Designing a minibinder against a C40 family peptidase

The target was a C40 family peptidase from Burkholderiales.

Target sequence: MPVDQSIAAVSGAGIAAKAIEVAGAAAGKPYTWGGKTTAGFDCSGFVSYIFAALFANASASYQMNVAGYKTSTLFEDVEDADKKPGDIVIFPASGGAPNHIGIVLDSVTWIGSQSSTGVKDVKFSNPYWGERTRKIRRPCGLSTVAMNAGRGVLSAATVMA

Starting binder sequence: DREREREREEKLEMLIDYVKESYDMLTFNIRRLKNNIRKFINGEDGSKTREEKFQDVIQAIKNVFKALKILIKAIIALIKHLLQ

A model of the two together, with the target as the first chain:
């Protein structure tokens, strides 16, 4: 009797889709220092909310600030050219700018909670963000199966690794 | 035609956001400079020597000028777009 592990599957596309869903729920809410809910997010709170929802069995492990995401073993480093939906993008603190974090939506767009706008998608080519050094990291344990291909599987149910 | 107008509007929004981000960063660095000056003058933060606090003030001054330079660059980029 097979255990249906597809309930636990989390894909990069699923992470990106969740980020868009959460952005809709937080629409019009300002950036909120220390914010961790759709009533208002700070940058790491937005990312943590999404990963905690999708990796529900390990949700406490995703309660991190930006520094935690930079070094966490739950992620692996990825070359910028290889970034894919569901990766995280980290902007280290530099030149008086604080660190920052968001989620990659595709090769040209990421989404995060910025102090200027609240949750909003941003082009990687935006001159402010595009000129900042950035690091891409991929969540470990992603499914290669398209979680949104009509299976109805909620990938946040279980993370087996 | 309609596509070119849409592209122009999208770039305008991006440049406005560039100015907003740059301004936000300038105000952040000014606040940090004020805070570092206070710590140096009042002898706050016992984890640092007086010399270290002085260097923090100098670095904060440099960061304010860097943020101002970026803001001016963003404003110029916006103005150039509006003059097209």
């Amino acid at each position: 009797m097979p255990v249906d592990q597809s309930i636990a599957a989390v894909s990069g596309a699923g992470i990106a889709a969740k980020a868009i869903e959460v952005a809709g729920a937080a629409a019009g809410k300002p950036y909120t220092w220390g914010g961790k809910t759709t009533a208002g997010f700070d940058c790491s709170g937005f990312v943590s909310y999404i990963f905690a929802a999708l990796f529900a069995n390990a949700s406490a492990s995703y309660q991190m600030n930006v520094a935690g995401y930079k070094t966490s073993t739950l992620f692996e480093d990825v070359e910028d050219a290889d970034k894919k939906p569901g990766d995280i993008v980290i902007f280290p603190a530099s030149g008086g700018a604080p660190n920052h974090i968001g989620i990659v939506l595709d090769s040209v767009t990421w989404i995060g909670s910025q102090s200027s706008t609240g949750v909003k998608d941003v082009k990687f080519s935006n001159p402010y963000w595009g000129e900042r050094t950035r690091k891409i990291r991929r969540p470990c344990g992603l499914s290669t199966v398209a979680m949104n291909a009509g299976r109805g599987v909620l990938s946040a149910a279980t993370v087996m690794a | 035609d309609r596509e070119r107008e849409r592209e122009r509007e999208e770039k305008l929004e991006m440049l406005i956001d560039y100015v907003k981000e740059s301004y936000d960063m300038l105000t952040f660095n000014i606040r940090r400079l004020k805070n570092n000056i206070r710590k140096f003058i009042n002898g706050e933060d016992g984890s640092k020597t007086r010399e270290e606090k002085f260097q923090d003030v100098i670095q904060a001054i440099k960061n304010v000028f860097k943020a101002l330079k970026i803001l001016i660059k963003a404003i110029i980029a916006l103005i150039k777009h509006l003059l097209q």

Every structure and binding outcome described here was predicted by computer rather than measured.

1. The first mutant carried E21M, in binder helix 1. In the starting design, which served as the initial reference, E21 hydrogen-bonded to target S116 and lay against target Y128 and W129. Predicted binding was essentially unchanged, and the mutation was not kept. Methionine lost the hydrogen bond but still touched both aromatic residues, so nonpolar packing may have made up the difference.

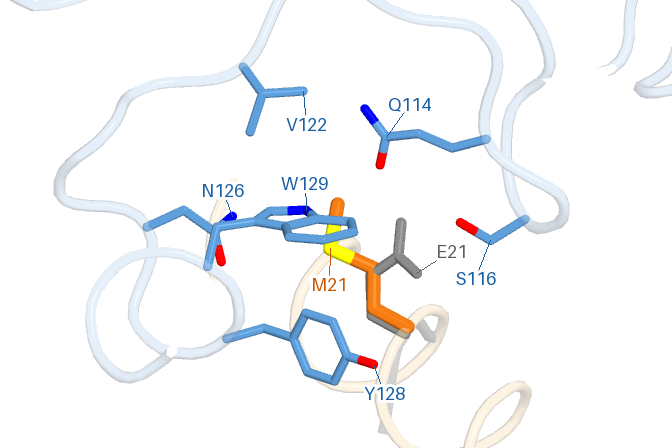
E21M near target S116, Y128 and W129, with the old side chain gray, the new one orange and target residues blue. Throughout, dashed lines are the polar contacts of just the one model drawn; the text counts only contacts that most of the models share.

2. Y18F/S22F changed two binder residues a turn apart in helix 1. Y18 rested on target P127 and Y128, while S22 only grazed Y128. This mutant was a far poorer predicted binder and was dropped. It could not be placed reliably on the target; the missing tyrosine hydroxyl, the added bulk at position 22, or both may have been responsible.

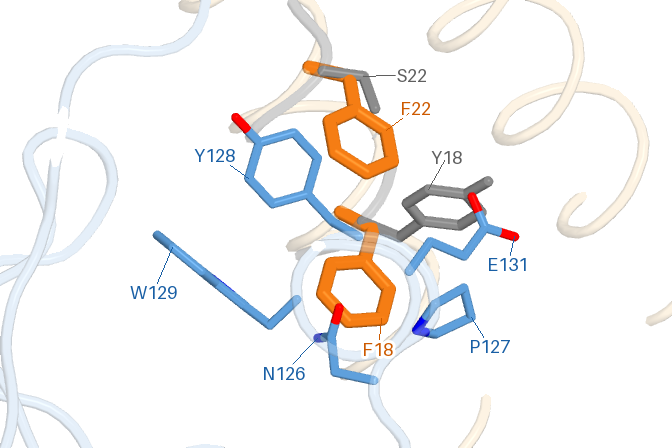
Y18F/S22F overlaid on the reference, near target P127, Y128 and E131.

3. F28H/L68I altered both binder helices. F28 lay against target P98, whereas L68, in helix 2, had no consistent contact with the target. The pair gave a better predicted binder and became the reference. H28 still met P98, I68 stayed out of the interface, and new packing appeared between binder D24 and target S116 and between binder M25 and target G96. A smaller, more polar ring may have let helix 1 settle against these loops, although neither mutation was tested alone.

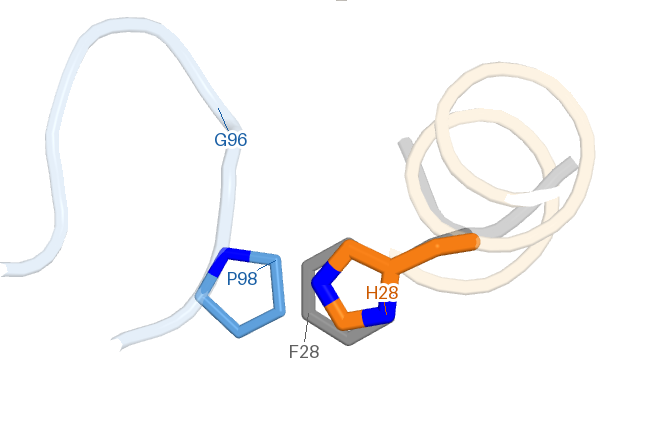
F28H beside target G96 and P98.

4. D17W/E21F put aromatic side chains in place of two binder acids. D17 formed a salt bridge with target K120, and E21 hydrogen-bonded to target S116 and W129 while leaning on Y128 and W129. The result was a much poorer predicted binder, and the reference stood. No dependable binding mode emerged. Since position 21 had tolerated methionine, the lost D17 salt bridge or crowding by the rings seemed likelier causes than the loss of E21's charge.

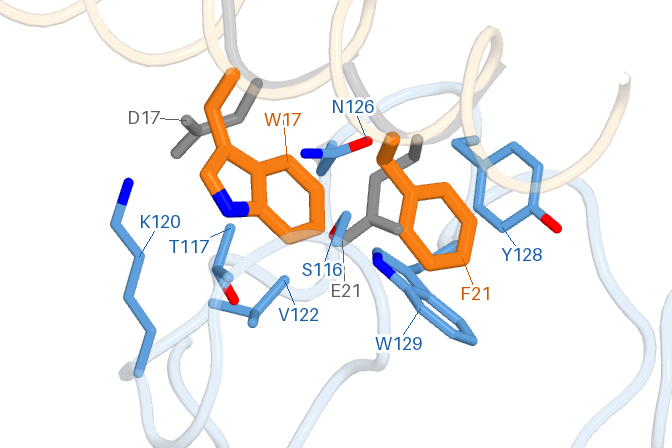
D17W/E21F overlaid on the reference, near target S116, K120, Y128 and W129.

5. Y18Q exchanged the binder ring that covered target P127 and Y128 for a flexible amide. A far poorer predicted binder resulted and was discarded. Its position on the target was uncertain, but glutamine probably could not replace the broad, flat face that tyrosine offers to proline and aromatic rings.

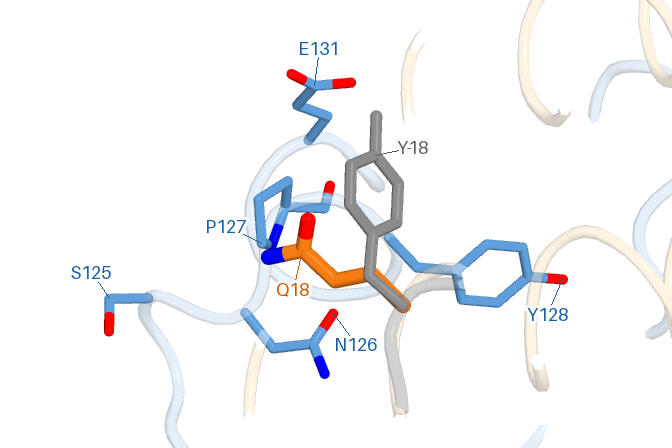
Y18Q superimposed on the reference, beside target P127 and Y128.

6. E13Y replaced a helix 1 glutamate that, like binder D17, formed a salt bridge with target K120. The mutant was a much poorer predicted binder and was set aside. With no trustworthy complex to inspect, one plausible explanation was that a bulky, neutral ring complemented the lysine less well than an acid did.

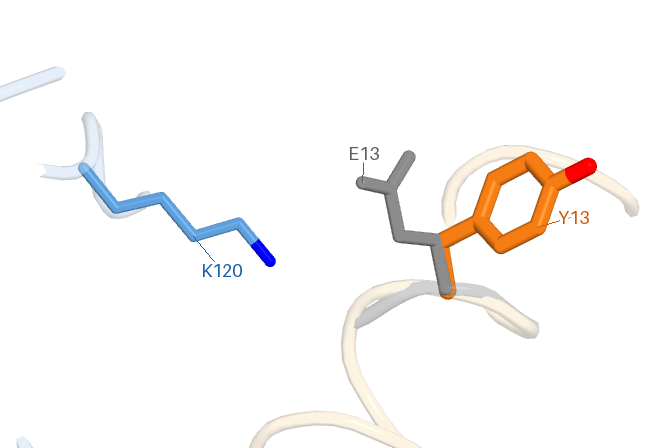
E13Y overlaid on the reference, next to target K120.

7. In M14Y, the mutated binder residue was a methionine nestled against target N126 and P127. Tyrosine made the design a far poorer predicted binder, so methionine stayed. The new contacts could not be assigned with confidence; a rigid ring may have fitted badly where a flexible chain had followed the surface.

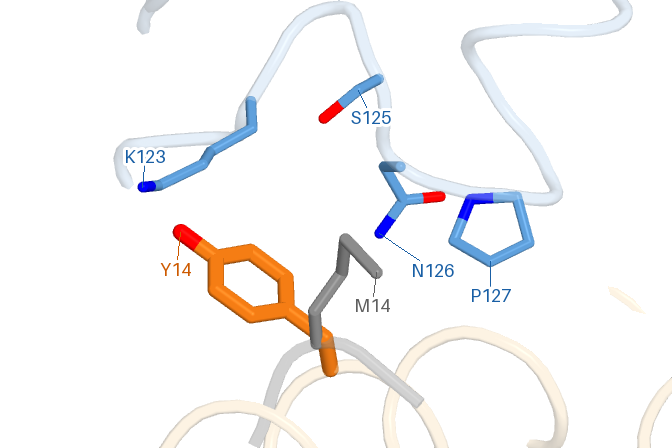
M14Y near target K123, N126 and P127.

8. R32Q removed a positive charge from binder helix 1, where the arginine only brushed target G96. This mutant was a better predicted binder and took over as the reference. Q32 made no lasting contact with the target, so the contacts did not explain the gain.

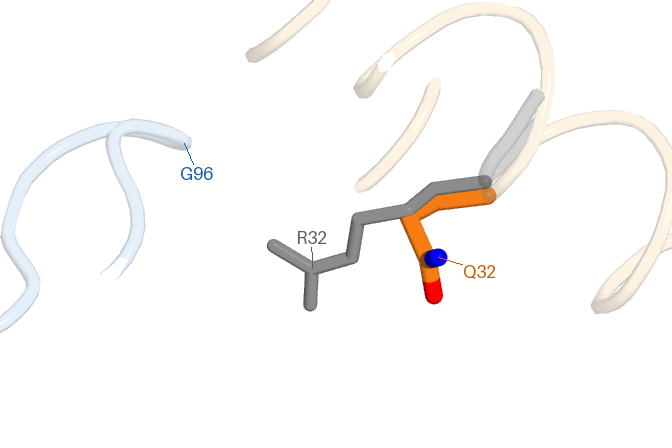
R32Q near target G96.

9. D24L placed a hydrophobic side chain where the binder's aspartate hydrogen-bonded to target S115 and touched S116. It yielded a poorer predicted binder and was not retained. Leucine lay against both serines without the hydrogen bond, while binder E21 gained packing against S116 and a hydrogen bond to its backbone. These additions apparently did not compensate for leaving S115 without its polar partner.

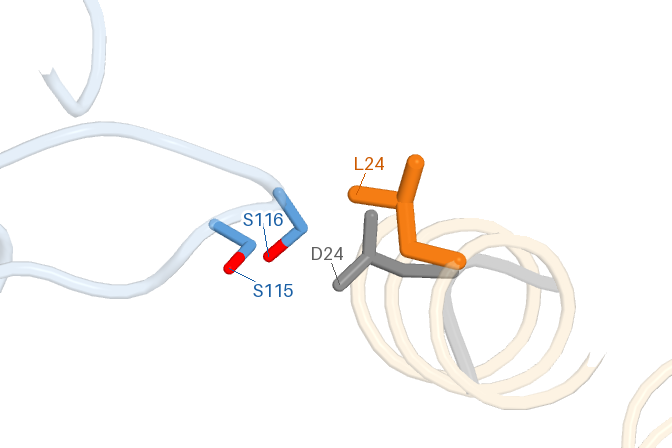
D24L beside target S115 and S116.

10. K73E reversed the charge of a binder lysine in helix 2 that formed a salt bridge with target E131. The mutant proved a far poorer predicted binder and was rejected. No reliable arrangement of the complex was found, plausibly because an attractive pair had become two acids that repelled each other.

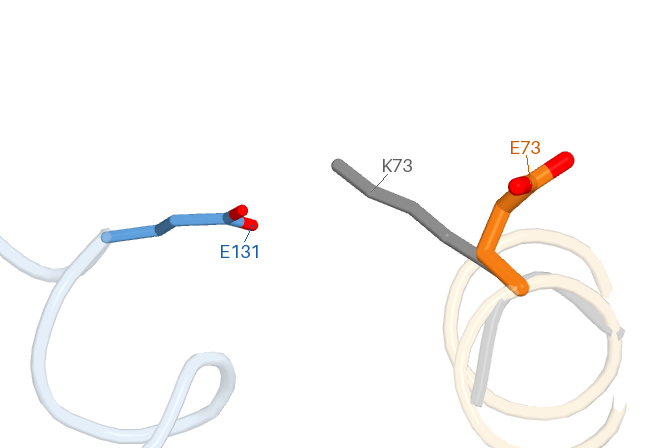
K73E superimposed on the reference, near target E131.

11. E10R swapped an acid for a base early in binder helix 1, at a position without persistent target contact. This was a much poorer predicted binder, and E10 was kept. The mutant had no well-defined placement, and no lost contact accounted for that. Repulsion from nearby target K123 or a change within the binder's own helix was possible, but speculative.

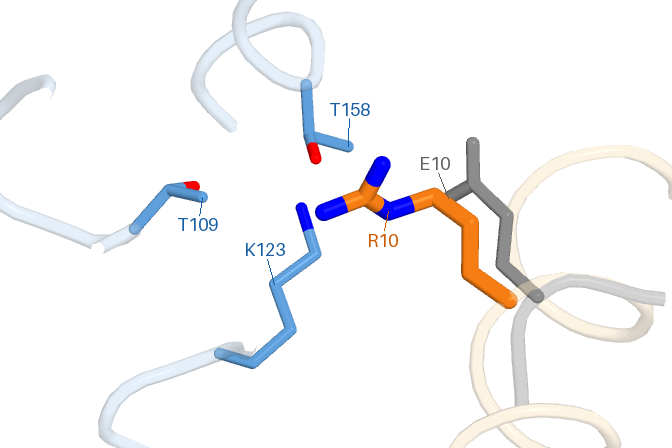
E10R overlaid on the reference, with target T109, K123 and T158.

12. F40Y added a hydroxyl to a helix 1 ring that lay away from the target. The mutant was neither a clearly better nor a clearly poorer predicted binder, leaving the reference in place. Y40 also stayed clear of the target, which probably explained the lack of effect.

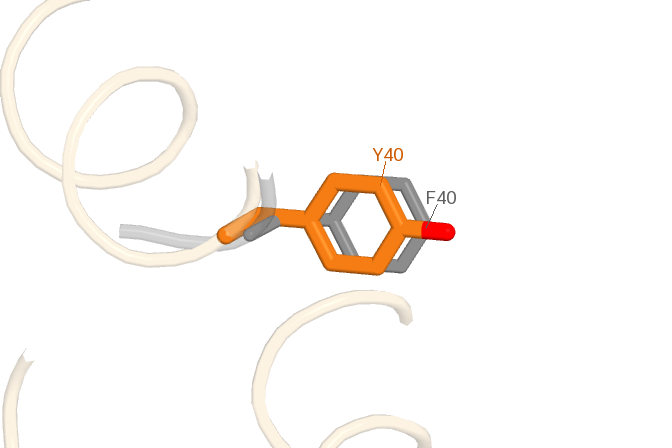
F40Y, with no target residue near enough to be shown.

13. M25F introduced a ring where the binder's methionine touched target G96, A97 and Y128. A better predicted binder emerged and became the reference. F25 met the same residues, while binder K66 lost its contact with target G95. The flat, less flexible side chain may have filled the space between the glycine-rich loop and Y128 more snugly.

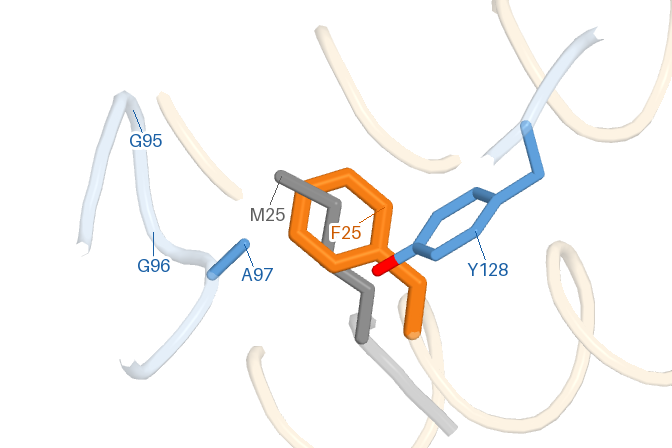
M25F among target G95, G96, A97 and Y128.

14. F25I then exchanged that binder ring, seated against target G96, A97 and Y128, for a branched aliphatic chain. The mutant was a far poorer predicted binder, so F25 remained. Its contacts could not be modelled reliably. Because methionine, phenylalanine and isoleucine are all hydrophobic, shape was the likely difference: isoleucine branches next to the backbone and has the shortest reach.

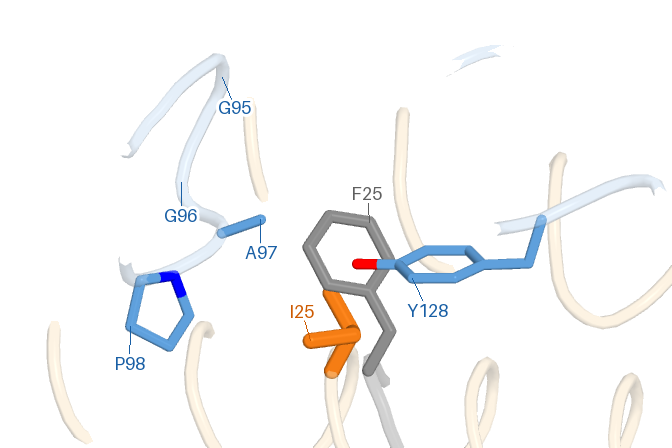
F25I near target G96, A97, P98 and Y128.

15. M14Q/E21K combined two mutations in binder helix 1. M14 now touched target K123, N126 and P127, and E21 hydrogen-bonded to target S116 while resting on Y128 and W129. Together they produced a much poorer predicted binder and were not adopted. No convincing complex formed. Weaker nonpolar packing at position 14 or an unwelcome positive charge at 21 could have contributed, but their effects could not be separated.

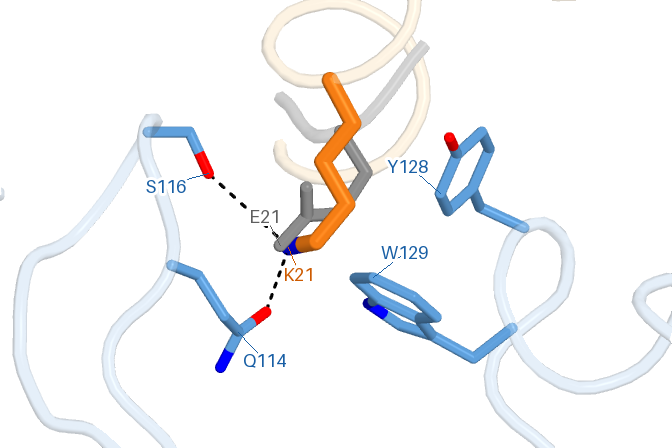
E21K near target Q114, S116, Y128 and W129.

The best design overall was mutant 13, which carried M25F/F28H/R32Q/L68I. It was a far better predicted binder than the starting design, and its interface was modelled with confidence.

Final binder sequence: DREREREREEKLEMLIDYVKESYDFLTHNIRQLKNNIRKFINGEDGSKTREEKFQDVIQAIKNVFKAIKILIKAIIALIKHLLQ

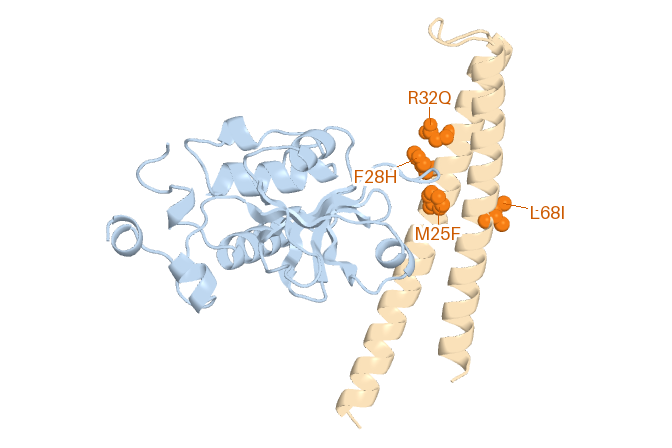
The final complex, with the target pale blue, the binder pale orange and side chains that differ from the start shown as orange spheres.

For this target, the predictions favored a binder helix that combined well-fitted packing with polar anchors. The packing came from a flexible methionine at 14 against target K123, N126 and P127, a tyrosine at 18 against target P127 and Y128, and a phenylalanine at 25 spanning target G96, A97 and Y128. Histidine at 28 met target P98, though its benefit was seen only together with L68I.

The favored polar anchors were binder D17 opposite target K120, binder K73 opposite target E131, and binder D24 hydrogen-bonded to target S115. Binder N29 and N63 also met target G96 but were never varied. Binder position 21 accepted glutamate or methionine, and glutamine was preferred to arginine at 32.

The predictions argued against reversing the charge at binder position 73, or placing tyrosine at 14, glutamine at 18, leucine at 24 or isoleucine at 25. They also favored keeping binder E10 and E13, even though neither was a steady contact in the final interface.